Mutational analysis of a minibinder against a bacterial ABM domain-containing protein

Target, a bacterial ABM domain-containing protein: MSVMVSLELPAKPECLSEFLDVMREALVDTRAYEGCEKVETFVEESTGSVLLVELWETAAHQQAYMKWRMETGLMDAIGGFLSGAPVTRTFSIKSDV

Starting minibinder: NALKAALEALGIRVYSPRATEVVAAIAANQLFAVYKERRELLRKGELDDDGRRMLRRKVEKTFRNIATVLANNPGARELLMRMLAEKIRAQ

All structures and binding effects described here are computational predictions, not experimental measurements.

1. The first variant carries R18Q. Binder R18, in helix 2, rests against target E18 and F81, forms a salt bridge with E18 and hydrogen-bonds to the backbone of target G80. The mutation is predicted to weaken binding greatly, and the starting design remains the running best. The variant cannot be placed reliably on the target. Glutamine is shorter and uncharged, so it probably cannot replace arginine's reach or its attraction to the glutamate.

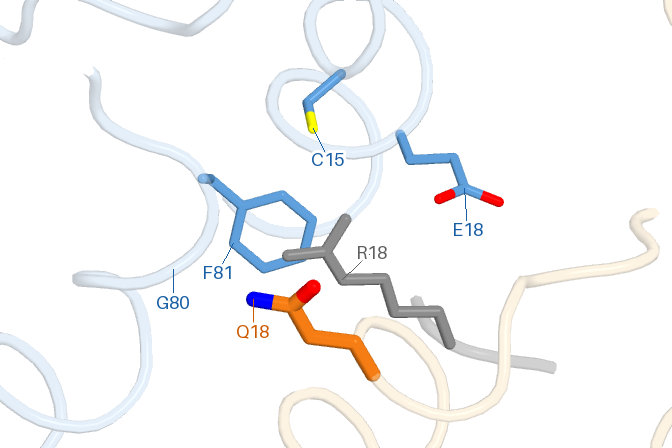
R18Q beside target E18, G80 and F81, with the old side chain in gray, the new one in orange and target residues in blue. Each close-up shows one of several predicted models, with close polar atoms joined by dashes; a bond that most other predictions lack is treated as absent in the text.

2. V22Q replaces a helix 2 valine that lies against target V22, A77 and F81. Predicted binding is sharply reduced, and the mutation is dropped. No dependable bound structure emerges. A likely reason is that this nonpolar patch offers a longer, polar side chain little room and few hydrogen-bond partners.

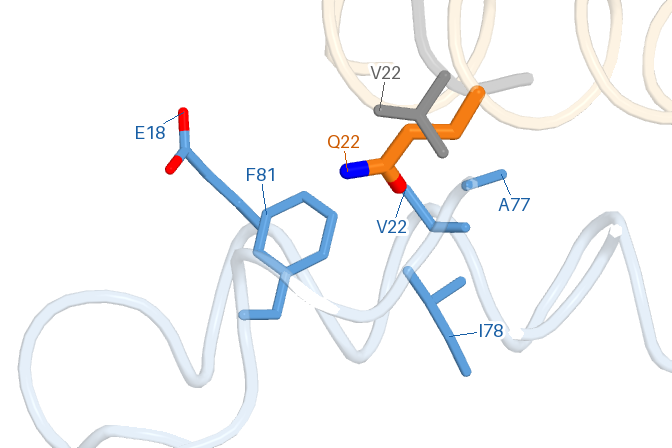
V22Q, laid onto the earlier design's pose, near target V22, A77 and F81.

3. Q30N shortens a helix 2 residue that hydrogen-bonds to target D29 and touches target W68 and T72. This is predicted to strengthen binding, and the variant becomes the running best. N30 keeps the D29 and W68 contacts but leaves T72. Binder N65 gains a hydrogen bond to target D29 and packing against V28. Meanwhile, binder R13 loses its salt bridge to target E25, and binder K61 and T68 no longer pack against target Y33 and V28, respectively. The shorter amide may let helices 2 and 3 settle more favorably around D29.

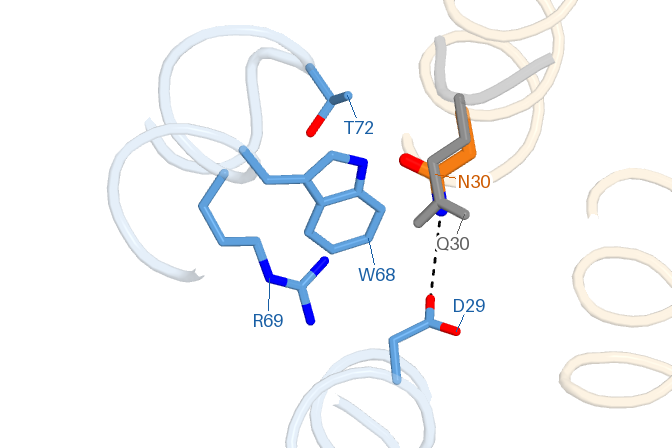
Q30N with target D29, W68, R69 and T72.

4. A27K puts lysine at a helix 2 position that has no lasting contact with the target. The variant is predicted to diminish binding severely and is set aside. Its position on the target is uncertain, so contacts cannot explain the loss. Position 27 lies among interface residues, and a long, charged side chain may disturb their arrangement.

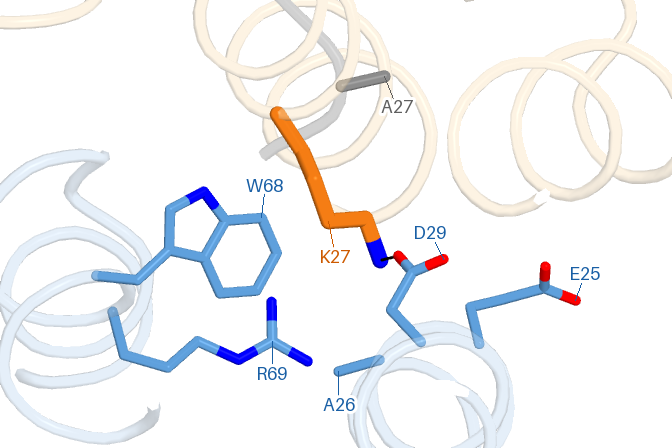
A27K near target E25, A26, D29 and W68.

5. In E8L/Y15F, binder E8 is a helix 1 residue that does not engage the target. Binder Y15, in the following loop, lies against target D21 and E25 and hydrogen-bonds to R24 and E25. Predicted binding is much reduced, and neither mutation is kept. F15 preserves the packing but makes no hydrogen bonds, while L8 stays clear of the target and binder R13 regains its salt bridge to E25. Loss of the tyrosine hydroxyl is a plausible cause, although E8L may contribute.

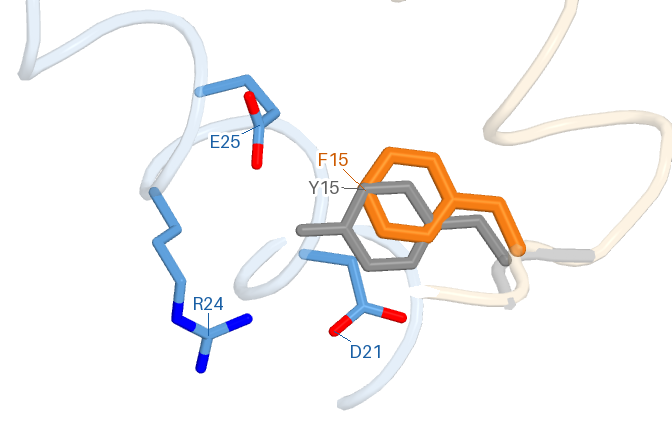
Y15F with target D21, R24 and E25.

6. R18Y changes the arginine that, in the running best, contacts target E18 and F81 and hydrogen-bonds to the G80 backbone. It is predicted to weaken binding substantially, so R18 stays. The modelled complex is unreliable. Tyrosine could in principle pack against F81, but like glutamine it has no positive charge, which suggests that a long, basic side chain matters here.

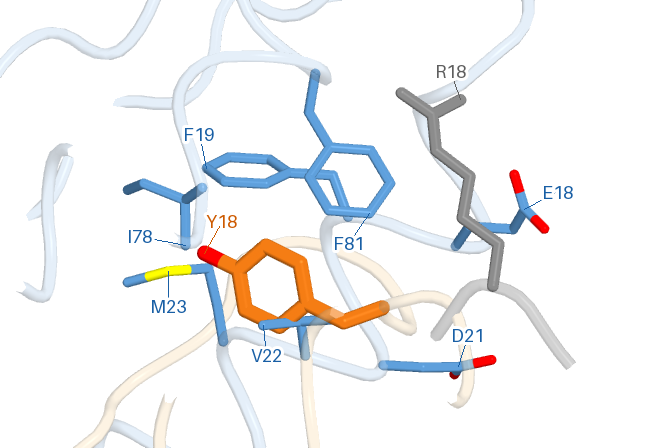
R18Y, laid onto the earlier design's pose, near target E18, V22 and F81.

7. Y15H/K61S alters the loop tyrosine that engages target D21, R24 and E25, together with a helix 3 lysine that only grazes target A32. The pair is predicted to diminish binding strongly and is discarded. H15 still touches D21 and hydrogen-bonds to E25, but it loses the bond to R24 and the packing against E25, as does binder V69 for the latter. S61 makes no persistent contact. The smaller ring may cover this patch less well, but the two mutations cannot be separated.

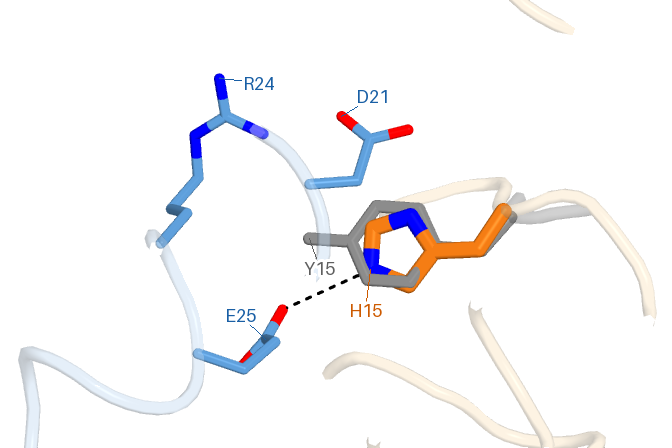
Y15H with target D21, R24 and E25.

8. Y15R acts alone on the tyrosine that packs against target D21 and E25 and hydrogen-bonds to R24 and E25. Predicted binding falls steeply, and Y15 is retained. R15 forms a salt bridge with E25 but brings its charge close to target R24. The binder shifts, and its N65 and V69 lose their packing against target V28 and E25, respectively. The three substitutions at position 15 suggest that this patch of mixed charge favors a neutral ring with a hydroxyl.

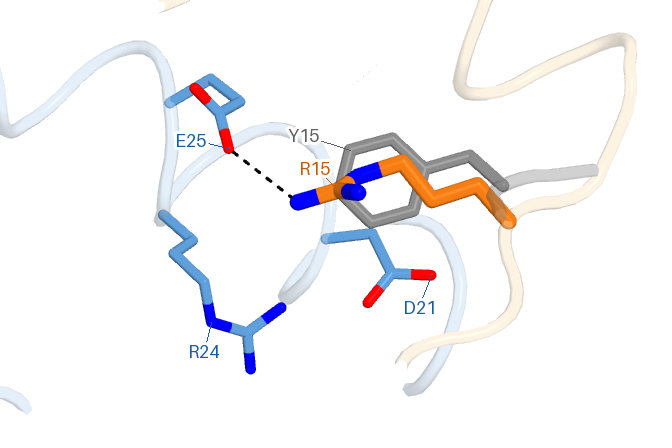
Y15R with target D21, R24 and E25.

9. R13K/N29Q makes two conservative exchanges. Binder R13, in the loop, rests against the like-charged target R24, and binder N29, in helix 2, touches target T72 and hydrogen-bonds to its backbone. The variant is predicted to weaken binding greatly and is not carried forward. K13 behaves much like the arginine, whereas Q29 touches T72 without the hydrogen bond. Binder I26 gains contact with target A26, but binder Y15 loses its bond to R24, and binder R18 lets go of target E18 and G80. The longer amide may fit the backbone poorly, though R13K could share responsibility.

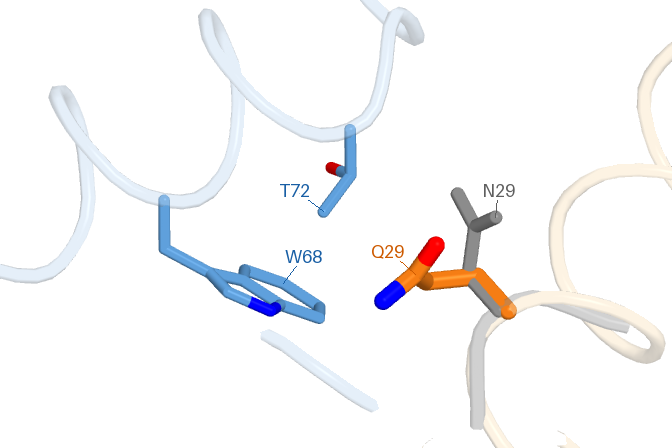
N29Q near target W68 and T72, with the old binder laid onto the new pose.

10. E8D/K61E changes binder E8, which has no regular target contact, and reverses the charge of binder K61, which brushes target A32. Predicted binding is greatly reduced, leaving the running best in place. No trustworthy placement is obtained. Added negative charge may be unwelcome near an acidic target surface, but this variant does not isolate either mutation.

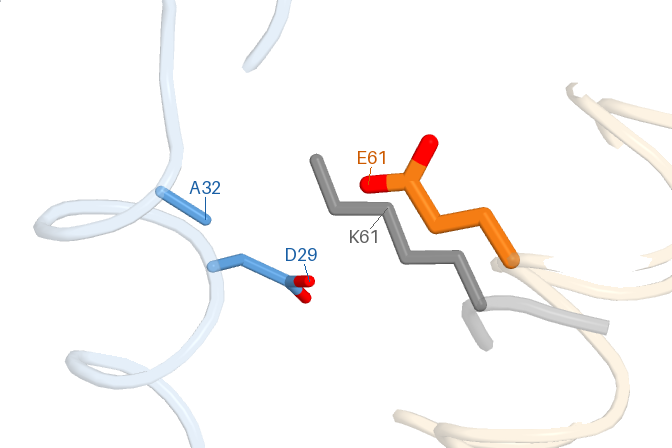
K61E, laid onto the earlier design's pose, near target D29 and A32.

11. V69K replaces a helix 3 valine that sits against target E25. It is predicted to weaken binding, and valine is kept. K69 still touches E25 and adds a salt bridge to target D29, so the contacts alone do not account for the result. The new pairing may not repay the cost of removing water from a charged group, or it may compete with binder N30 and N65 for D29.

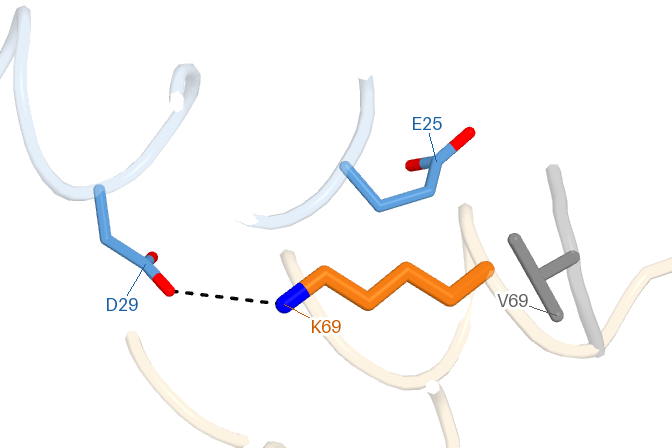
V69K with target E25 and D29.

12. K61E is now made alone, at the lysine that lightly touches target A32. It is predicted to diminish binding severely and is rejected. E61 has no stable target contact, and binder N65 and V69 lose their packing against target V28 and E25, respectively. This mutation could by itself explain the result of variant 10. Since both glutamate and serine remove the positive charge, K61 may help hold helix 3 near the acidic face of the target.

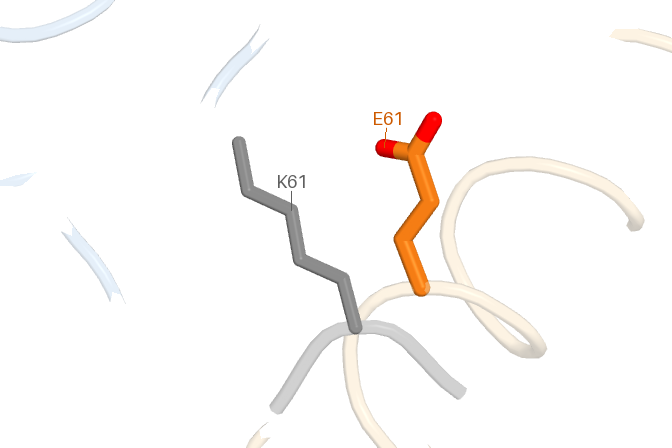
K61E, with the old binder laid onto the new pose and no target residue close enough to be drawn.

13. A19K enlarges a helix 2 alanine that just reaches target E18, D21 and V22. Predicted binding is far weaker, so the alanine stays. The model gives no convincing complex. Although the nearby acids might seem to invite a lysine, there is probably too little space for one where the helix passes so close to the target.

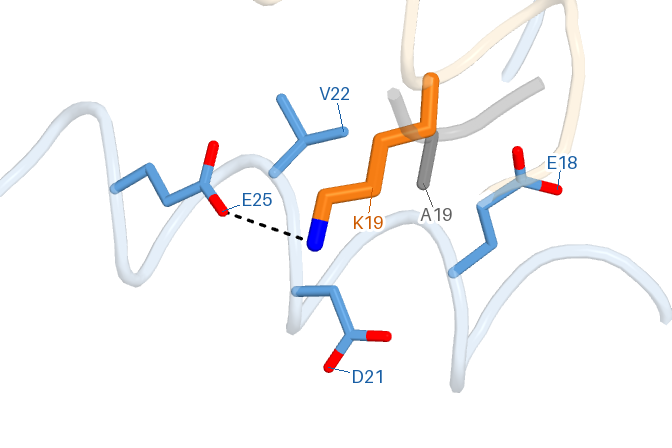
A19K near target E18, D21, V22 and E25.

14. V22A/V23I changes adjacent helix 2 valines. Binder V22 contacts target V22, A77 and F81, and binder V23 contacts target V22 and E25. The pair is predicted to boost binding and joins Q30N in the running best. A22 keeps target V22 and F81 but gives up A77, and I23 keeps the partners of the valine. Binder R13 recovers its salt bridge to E25, binder Y15 loses its bond to R24, and binder R18 comes near the like-charged target K12. Moving nonpolar bulk along the helix may improve the fit, but neither mutation can be credited alone.

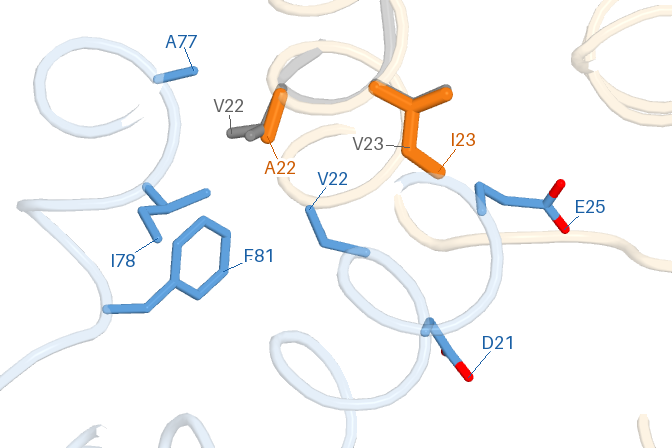
V22A/V23I with target V22, E25, A77 and F81.

15. A27K/T68I changes positions in helices 2 and 3, neither of which steadily touches the target in the running best. Predicted binding is strongly reduced, and both mutations are dropped. Neither new side chain engages the target. Binder N29 loses a hydrogen bond to the backbone of target G73, binder N65 loses its packing against V28, and binder R18 moves away from K12. A27K is the likelier cause given variant 4, apparently through an indirect effect.

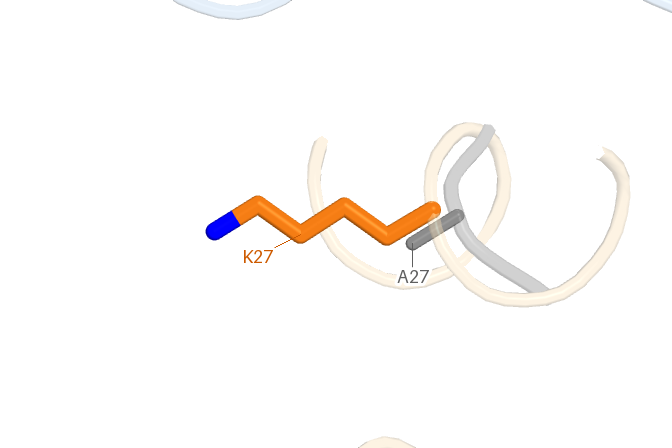
A27K, with no target residue close enough to be drawn.

16. A2E adds a charge near the start of helix 1, where the alanine makes no sustained target contact. Predicted binding is essentially unchanged, and the mutation is not adopted. E2 also stays off the target, as would be expected for a position outside the interface.

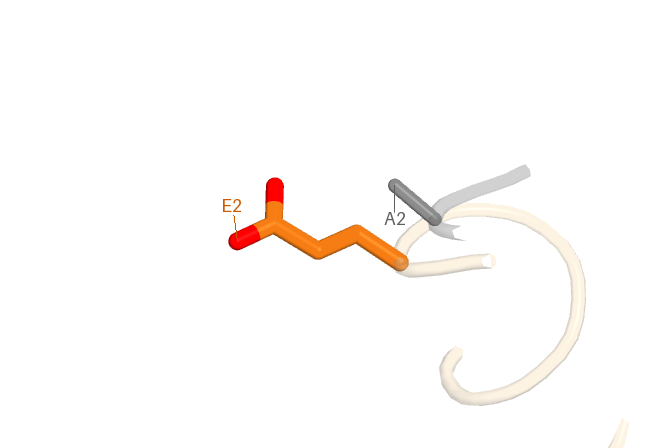
A2E, with no target residue near enough to appear.

17. A27K/D48N pairs the helix 2 lysine with the neutralization of a loop aspartate, and neither original residue engages the target. The variant is predicted to weaken binding greatly and is set aside. Both new residues remain out of contact, yet binder R13 loses its salt bridge to target E25, and the N29 and N65 contacts lost in variant 15 disappear again. This recurrence points to K27 unsettling the binder's interface helices, though an effect of D48N is not excluded.

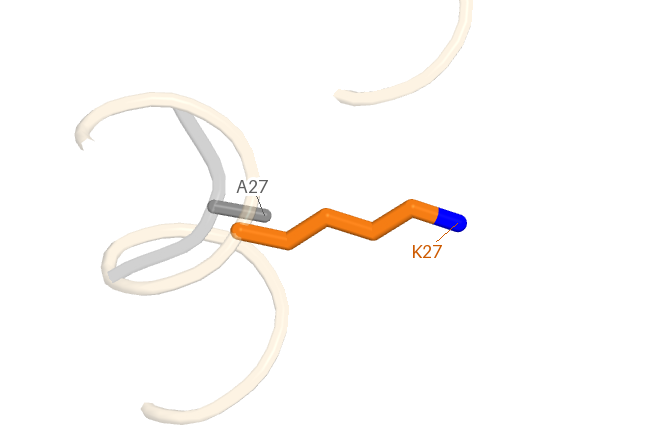
A27K, with no target residue within drawing range.

18. E21R/F63M changes binder E21 in helix 2 and binder F63 in helix 3, neither in steady contact with the target. Predicted binding is improved, and both mutations enter the running best. R21 and M63 do not touch the target either. Binder Y15 regains its hydrogen bond to R24, and binder R18 forms a salt bridge with E18 while leaving K12 and the G80 backbone. The salt bridge from binder R13 to E25 is lost. A more positive binder may suit the acidic site, or methionine may adjust the packing between helices, but their contributions are unresolved.

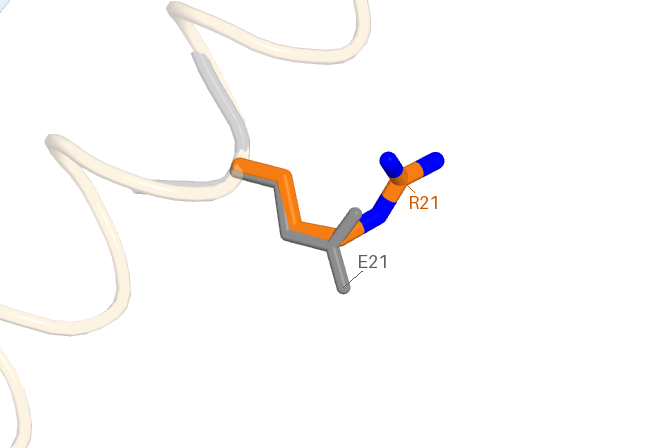
E21R, with no target residue close enough to be drawn.

The best design overall carries E21R/V22A/V23I/Q30N/F63M. It is predicted to bind much more strongly than the starting design, and its interface is modelled with confidence.

Final minibinder: NALKAALEALGIRVYSPRATRAIAAIAANNLFAVYKERRELLRKGELDDDGRRMLRRKVEKTMRNIATVLANNPGARELLMRMLAEKIRAQ

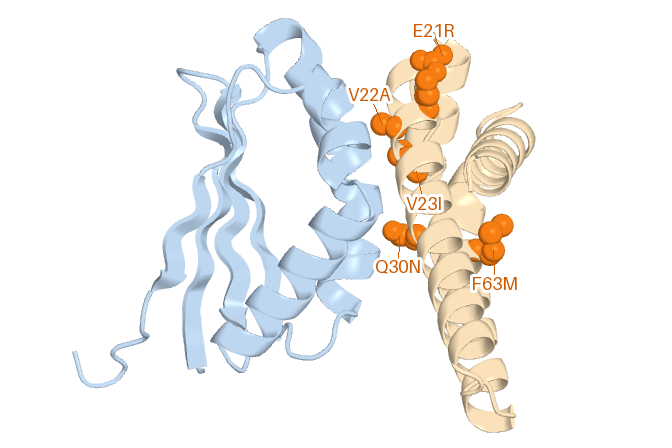
The final complex, with the target in pale blue, the binder in pale orange and side chains that differ from the start as orange spheres.

For this target, the predictions favor a nonpolar center bordered by well-fitted polar contacts. At the center, binder A22, I23 and I26 cover target V22, L74, A77 and F81. At one edge, binder position 15 favors tyrosine against target D21, R24 and E25, and position 18 favors arginine against target E18 and F81, with binder S16 also bonding to E18. At the other edge, short amides fit well: binder N29 meets the backbone of target T72 and G73, and binder N30 and N65 bond to target D29. Valine suits binder position 69 against E25, and lysine is worth retaining at 61.

The predictions disfavor glutamine at binder position 22, negative charge at 61, and lysine in place of the small residues at 19, 27 and 69. Although the site is acidic, the new salt bridges from binder positions 15 and 69 both accompany weaker predicted binding. The only favorable variant that adds positive charge places it outside direct contact, at position 21, together with F63M.